A tyrosine in a loop of the target, a bacterial SLH domain-containing protein, stood out at this binding site, next to a helix with a largely hydrophobic face. The binder was a 93-residue minibinder. All complexes described here were computer models, and every outcome was predicted from them rather than measured.

Target sequence: MRLPAVLLLLFTVGCGRKEIKPPPPPPDERLLEILSSPSIKRGDLVYLFEKFLGKNLLHPFPDGKLHPEEPVNRVCFAIELLRIVVEHGLPAVPEDTIEIKDITPEFYAYLPVKLVVGSGLMELKNGLFLPFEPLSGADAVNSIKKLKELWEK

Starting binder: MKLTIKVKDFNPQTGRLEVEAKGDNEEPKKIIFENGNYPKDFRKVIKEVTAEYDDNNLKLKIIGKEIDFSFLLFILIQGAILGLDVEIEVELE

Structure prediction before any mutation:
Amino acid sequence: MRLPAVLLLLFTVGCGRKEIKPPPPPPDERLLEILSSPSIKRGDLVYLFEKFLGKNLLHPFPDGKLHPEEPVNRVCFAIELLRIVVEHGLPAVPEDTIEIKDITPEFYAYLPVKLVVGSGLMELKNGLFLPFEPLSGADAVNSIKKLKELWEK
Amino acid sequence: MKLTIKVKDFNPQTGRLEVEAKGDNEEPKKIIFENGNYPKDFRKVIKEVTAEYDDNNLKLKIIGKEIDFSFLLFILIQGAILGLDVEIEVELE
């Protein structure tokens, strides 16, 4: 017998007491910083993908590098979300009746924007998409959580 | 007549597209589109499209009498958005 019976008995006796709650995990300071940011960078997206989805899904630029210090605007994020949805066959079902006041069919990223807004992955701001505005950390986290929900279906 | 068009660079934050276009017996030329606005109606000009997809490379061969450049631009931009290496070979009958 590799484990003494006394040690097993101590485990059994421990079950007769109130269980001690484990200490709460320390706050995620990086996540809190991202959530408060009005303008995140590509490195912040790498962190968020790892945190919520267990691996980085951000595509490198054509030079093969991620460029973690480069800012992200809303249209670039919509393009990334479309690429992820297509590459992984995710069930992003767009609602085709949603009006987007600042996006016309001639816009180069019309299809990515229609997908992410119509499926609820990204939100309009007073009926506007605002494609060239910076991506806020709060918006990025909200979108990545919704992406995680699609993955779990 | 044969025209080959290949995407060289795409900026998803601005929509800027750089392509290299080469006609028969001509030097390649770079063409820059600052954004990808394009017309909607190009259905009548195409008779045949064949596609080869291998290792993130998409090669299209398009045959027709009148091929609208805005259609080629649309395909190049969609491929760039998806992160594909896109090359189009156009042959006019």

That tyrosine, Y108, initially met binder residues F10, P12 and G15. Each trial was built on and compared with the baseline, the best design up to that point.

## Trial 1: G15->W

Binder G15, in the second strand, made a backbone hydrogen bond to target Y108. With tryptophan there, the design scored far below the baseline. No reliable binding pose emerged, possibly because a position suited to glycine could not accommodate a large ring.

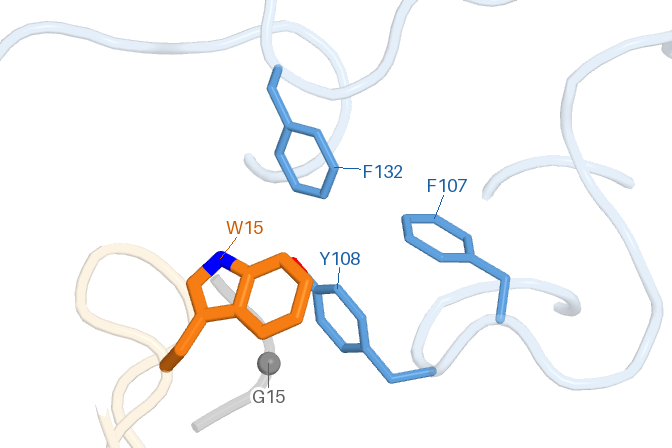
G15->W near target F107, Y108 and F132, with the old residue in gray, the new in orange and the target's residues in blue. These views use one predicted model apiece and draw its polar contacts as dashes; the text counts only contacts that most of the models share.

## Trial 2: Q13->I/Q78->D

Binder loop residue Q13 hydrogen-bonded to the backbone of target P71 and N73 and rested against N73 and C76. Q78, in the binder's helix, only grazed target Y108 and L111. Predicted binding was far weaker, and the binder could not be placed with confidence. Isoleucine cannot form side-chain hydrogen bonds, a plausible cause, although the new aspartate may have contributed.

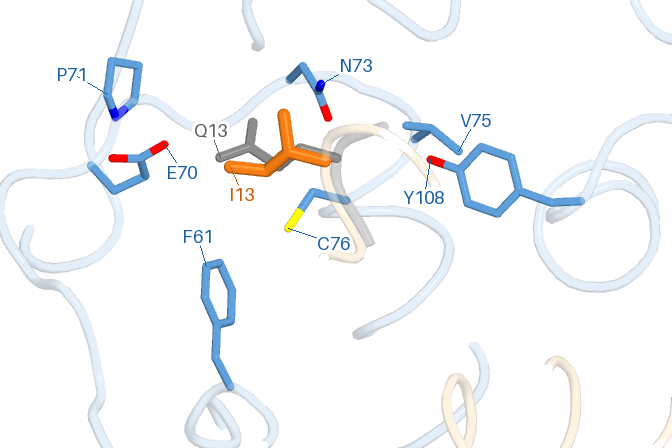
Q13->I with target residues including P71, N73 and C76.

## Trial 3: G15->Y

Tyrosine replaced the binder glycine whose backbone bonded to target Y108. The predicted effect was strongly negative. As with tryptophan, the pose was uncertain, suggesting a need for glycine's small size or backbone freedom.

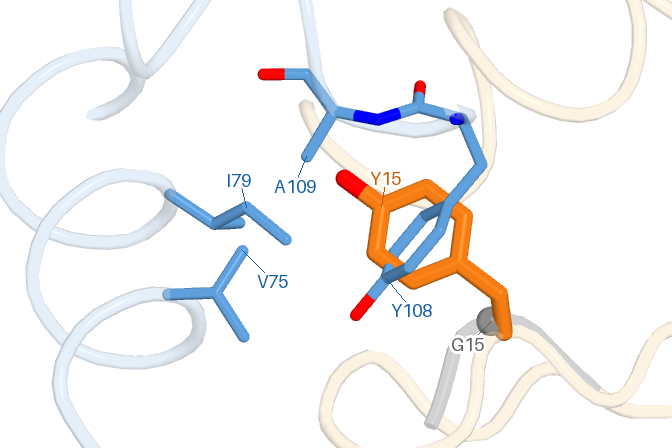
G15->Y laid onto the baseline pose, near target V75, I79, Y108 and A109.

## Trial 4: T14->V

Binder loop residue T14 lightly brushed target Y108 and F132. The valine variant scored below the baseline. Those light contacts persisted, but binder P12 lost its packing against target I79, as did binder K40 against target P105. Valine has nearly threonine's shape, so the missing hydroxyl may have helped position the loop.

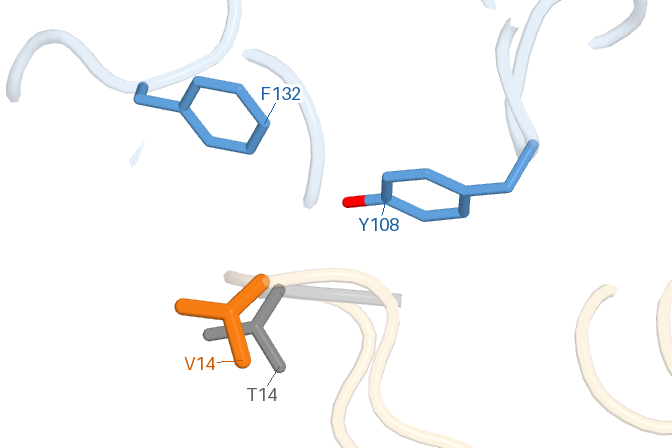
T14->V beside target Y108 and F132.

## Trial 5: P12->L/G15->M

Binder loop residue P12 lay against target C76 and I79 and, like G15, bonded to target Y108 through its backbone. Replacing both made predicted binding much weaker and left no dependable pose. This fitted the earlier losses at G15, though removing proline's rigidity could also have disturbed the loop.

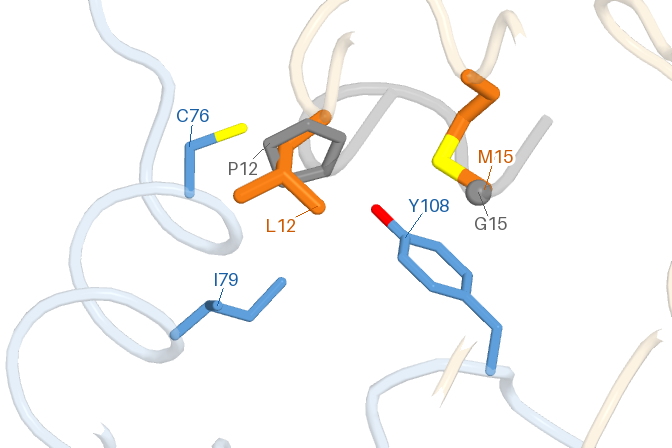
P12->L/G15->M near target C76, I79 and Y108.

## Trial 6: G83->E

Binder G83, in the loop after the helix, had only marginal contact with target R83. Predicted binding was essentially unchanged, and the substitution was not kept. The glutamate formed a salt bridge with target R83 and a hydrogen bond to target H59, while some contacts shifted elsewhere. The cost of stripping water from charged groups may have offset the new bonds.

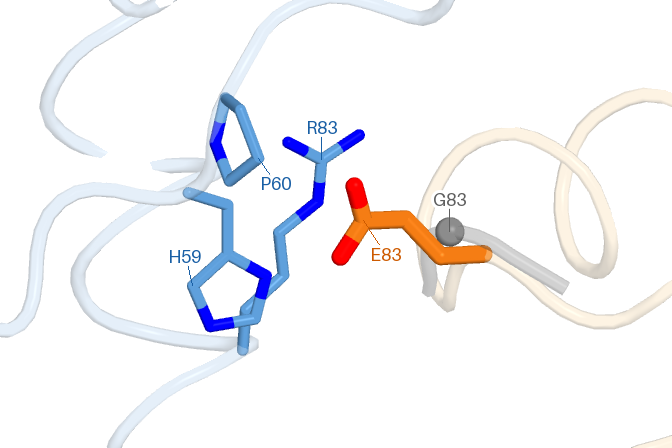
G83->E with target H59, P60 and R83.

## Trial 7: I81->Y

From the binder's helix, I81 nestled against target I79 and P112. Tyrosine had a negative predicted effect. It retained the I79 contact but lost P112, perhaps because a flat ring with a polar tip fitted this hydrophobic patch less well than a compact, branched chain.

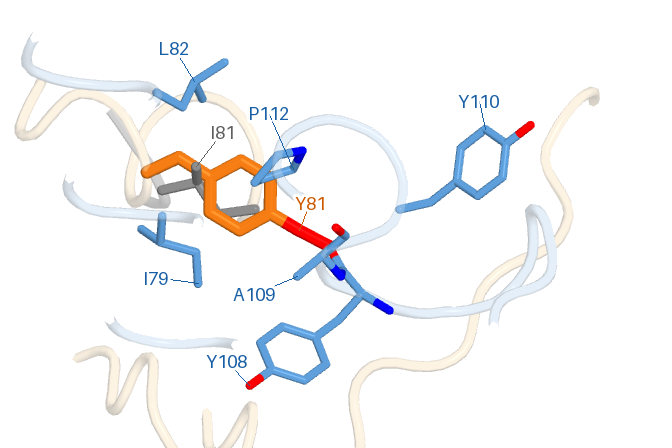
I81->Y among target residues including I79, Y108 and P112.

## Trial 8: L76->A

Binder helix residue L76 had no consistent contact with the target. The alanine variant scored above the baseline and replaced it. Alanine made no consistent contact either, so the contacts did not explain the gain; a change in the binder's own packing was one possibility.

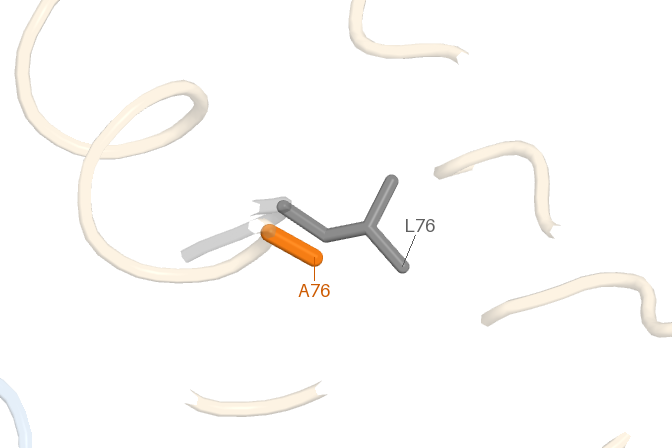
L76->A, with no target residue near enough to be drawn.

## Trial 9: P12->F

In the new baseline, binder P12 touched target C76 and made a backbone hydrogen bond to Y108. Predicted binding was weaker with phenylalanine. The hydrogen bond survived, but the ring leaned on target I79 instead of C76. Proline's compact, constrained shape probably suited this loop better.

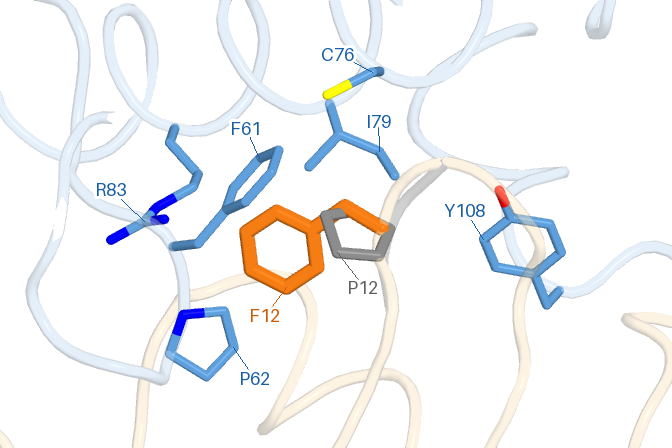
P12->F with target residues including C76, I79 and Y108.

## Trial 10: T14->Q

Glutamine took the place of binder T14, which skimmed target Y108 and F132. The predicted effect was negative. The contacts stayed faint and offered no explanation. Since both valine and polar glutamine fell short, the loop may have favored threonine's combination of short branch and hydroxyl.

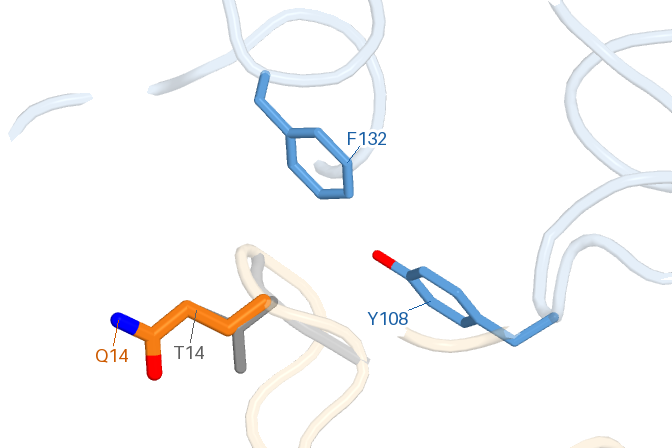
T14->Q beside target Y108 and F132.

## Trial 11: N37->D/Y38->W

In another binder loop, N37 just reached target E106 and F107, while Y38 shared a backbone-to-backbone hydrogen bond with E106 and packed against E106 and Y108. The variant scored far below the baseline. D37 had no lasting contact, W38 kept only Y108, and binder G36 lost its backbone bond to Y108. Repulsion between aspartate and E106, tryptophan's bulk, or both could have displaced the loop.

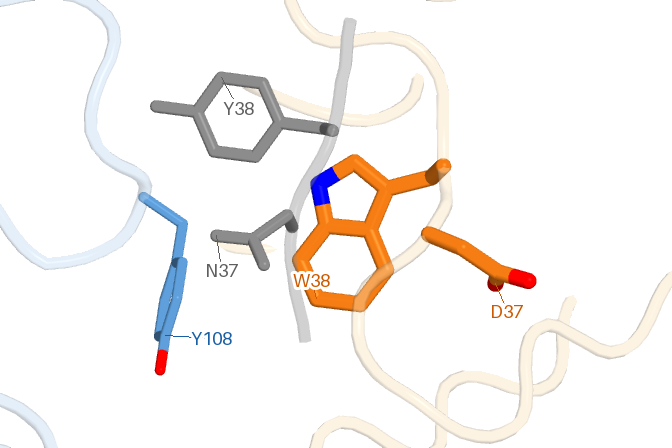
N37->D/Y38->W near target Y108, with the old binder laid onto the new pose.

## Trial 12: I81->K

Binder I81, by now touching target I79, Y108 and P112, became lysine. Predicted binding was far weaker, with no trustworthy pose. Burying a charge against this hydrophobic patch was probably too costly.

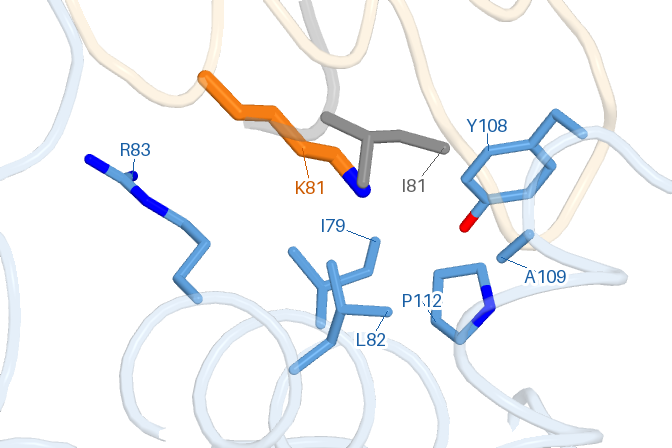
I81->K laid onto the baseline pose, near target residues including I79, Y108 and P112.

## Trial 13: N37->Y/D54->K

Binder N37 sat at the fringe of target E106 and F107, and D54, in the binder's fourth strand, had no regular target contact. The predicted effect was positive, and both substitutions joined L76->A in the baseline. Y37 packed against E106 and F107, binder L82 gained contact with target V86, and K54 remained unengaged. The ring's added contact surface was a plausible reason, but neither substitution was tested alone.

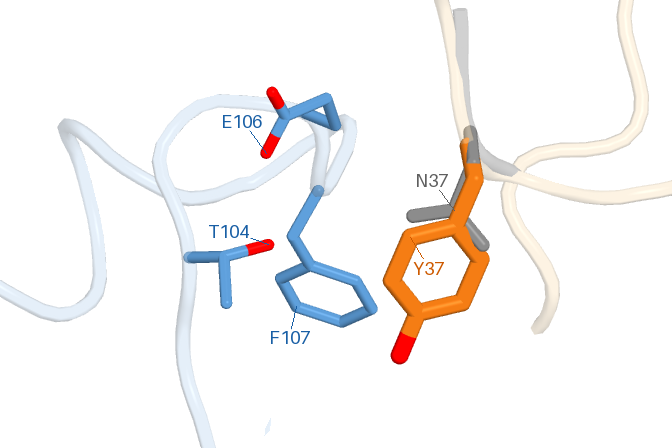
N37->Y with target T104, E106 and F107.

## Trial 14: Y38->D/L82->M

Binder Y38 bonded to the backbone of target E106 and lay against Y108, while binder helix residue L82 touched target V86. Together the substitutions had a large negative predicted effect. D38 sat near the like-charged E106, and losses included the Y38 contacts, binder G36's bond to Y108 and binder Y37's packing with target F107. M82 reached target L82, R83 and V86, and other contacts appeared, but charge repulsion may have outweighed them.

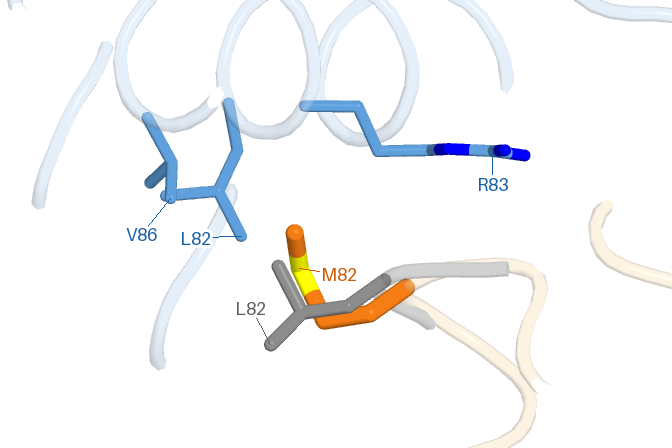
Binder L82->M beside target L82, R83 and V86.

## Trial 15: Q13->D/I81->L

Binder Q13 hydrogen-bonded to target P71 and N73, and binder I81 covered target I79, Y108 and P112. This pair scored far below the baseline. Leucine preserved isoleucine's contacts, whereas D13 lost the hydrogen bonds and retained only packing with target C76. Aspartate, shorter and without an amide donor, was the likelier cause, though its effect was not isolated.

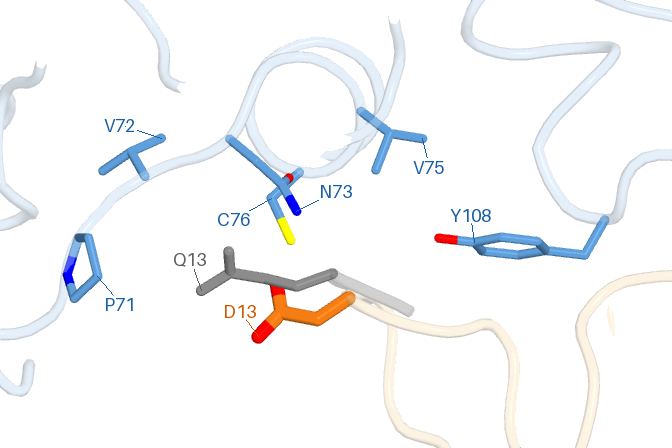
Q13->D with target residues including P71, N73 and C76.

## Trial 16: I77->T

Binder helix residue I77 rested against target Y108. With threonine, predicted binding was stronger, and the substitution was carried forward. T77 still touched Y108, and neighboring binder Q78 gained a hydrogen bond to the Y108 backbone, although contacts with target P105 and V86 disappeared. The smaller side chain may have let the helix settle into position for that bond.

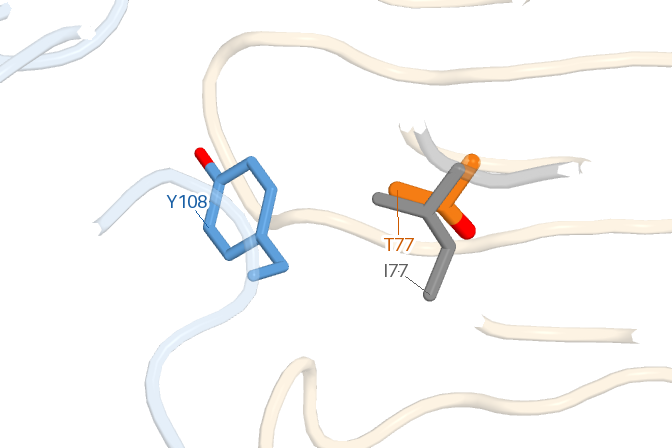
I77->T beside target Y108.

## Trial 17: Y38->W

Binder Y38, bonded to the backbone of target E106 and packed against Y108, was this time changed alone. The design scored below the baseline. Tryptophan kept both interactions and binder T14 gained a backbone bond to Y108, so the contacts did not account for the drop. The larger loss in trial 11 hinted that N37->D had added harm, although the baselines differed.

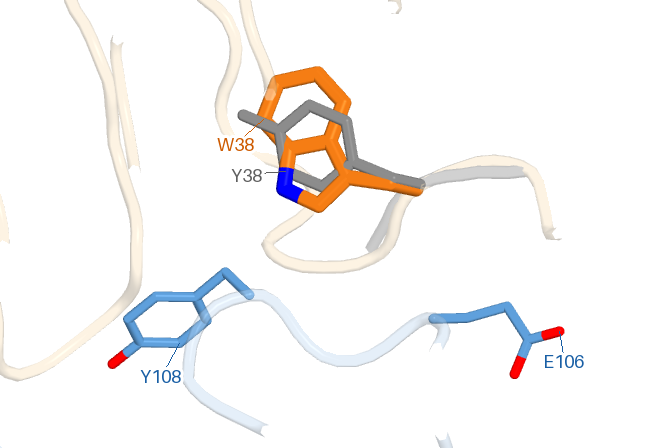
Y38->W with target E106 and Y108.

## The best design

The best design came from trial 16 and carried N37->Y/D54->K/L76->A/I77->T. It scored far above the starting binder, and its interface was predicted with confidence.

Final binder: MKLTIKVKDFNPQTGRLEVEAKGDNEEPKKIIFENGYYPKDFRKVIKEVTAEYKDNNLKLKIIGKEIDFSFLLFIATQGAILGLDVEIEVELE

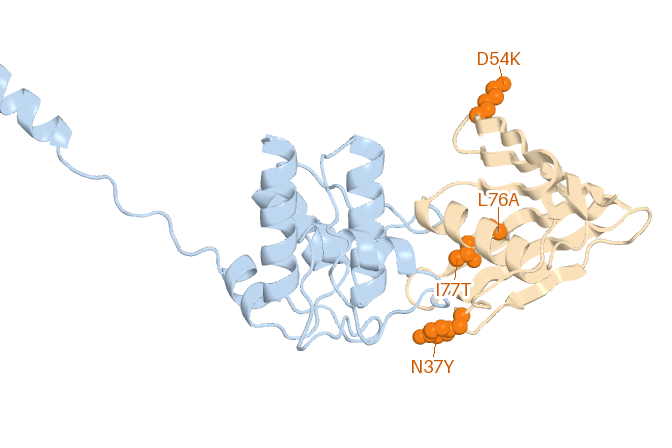
The final complex, with the target in pale blue, the binder in pale orange and side chains that differ from the start as orange spheres.

## What this target wanted from a binder

The predictions favored surrounding target Y108, with packing from binder F10, Y38, T77 and I81 and hydrogen bonds from P12, G36 and Q78. Threonine was preferred to isoleucine at binder position 77, and position 81 suited a branched aliphatic side chain against target I79 and P112. Along target E106 to Y108, the favored binder had tyrosines at 37 and 38, the former tested only alongside K54. Alanine at binder position 76 helped without steady target contact.

The predictions also favored leaving binder positions 12 to 15 intact: a rigid proline, a glutamine able to hydrogen-bond to target P71 and N73, a threonine and a glycine. They argued against large side chains at binder position 15, lysine or tyrosine at 81, tryptophan at 38 and, on evidence from paired substitutions, acidic residues near target E106. An added salt bridge to target R83 brought no predicted benefit.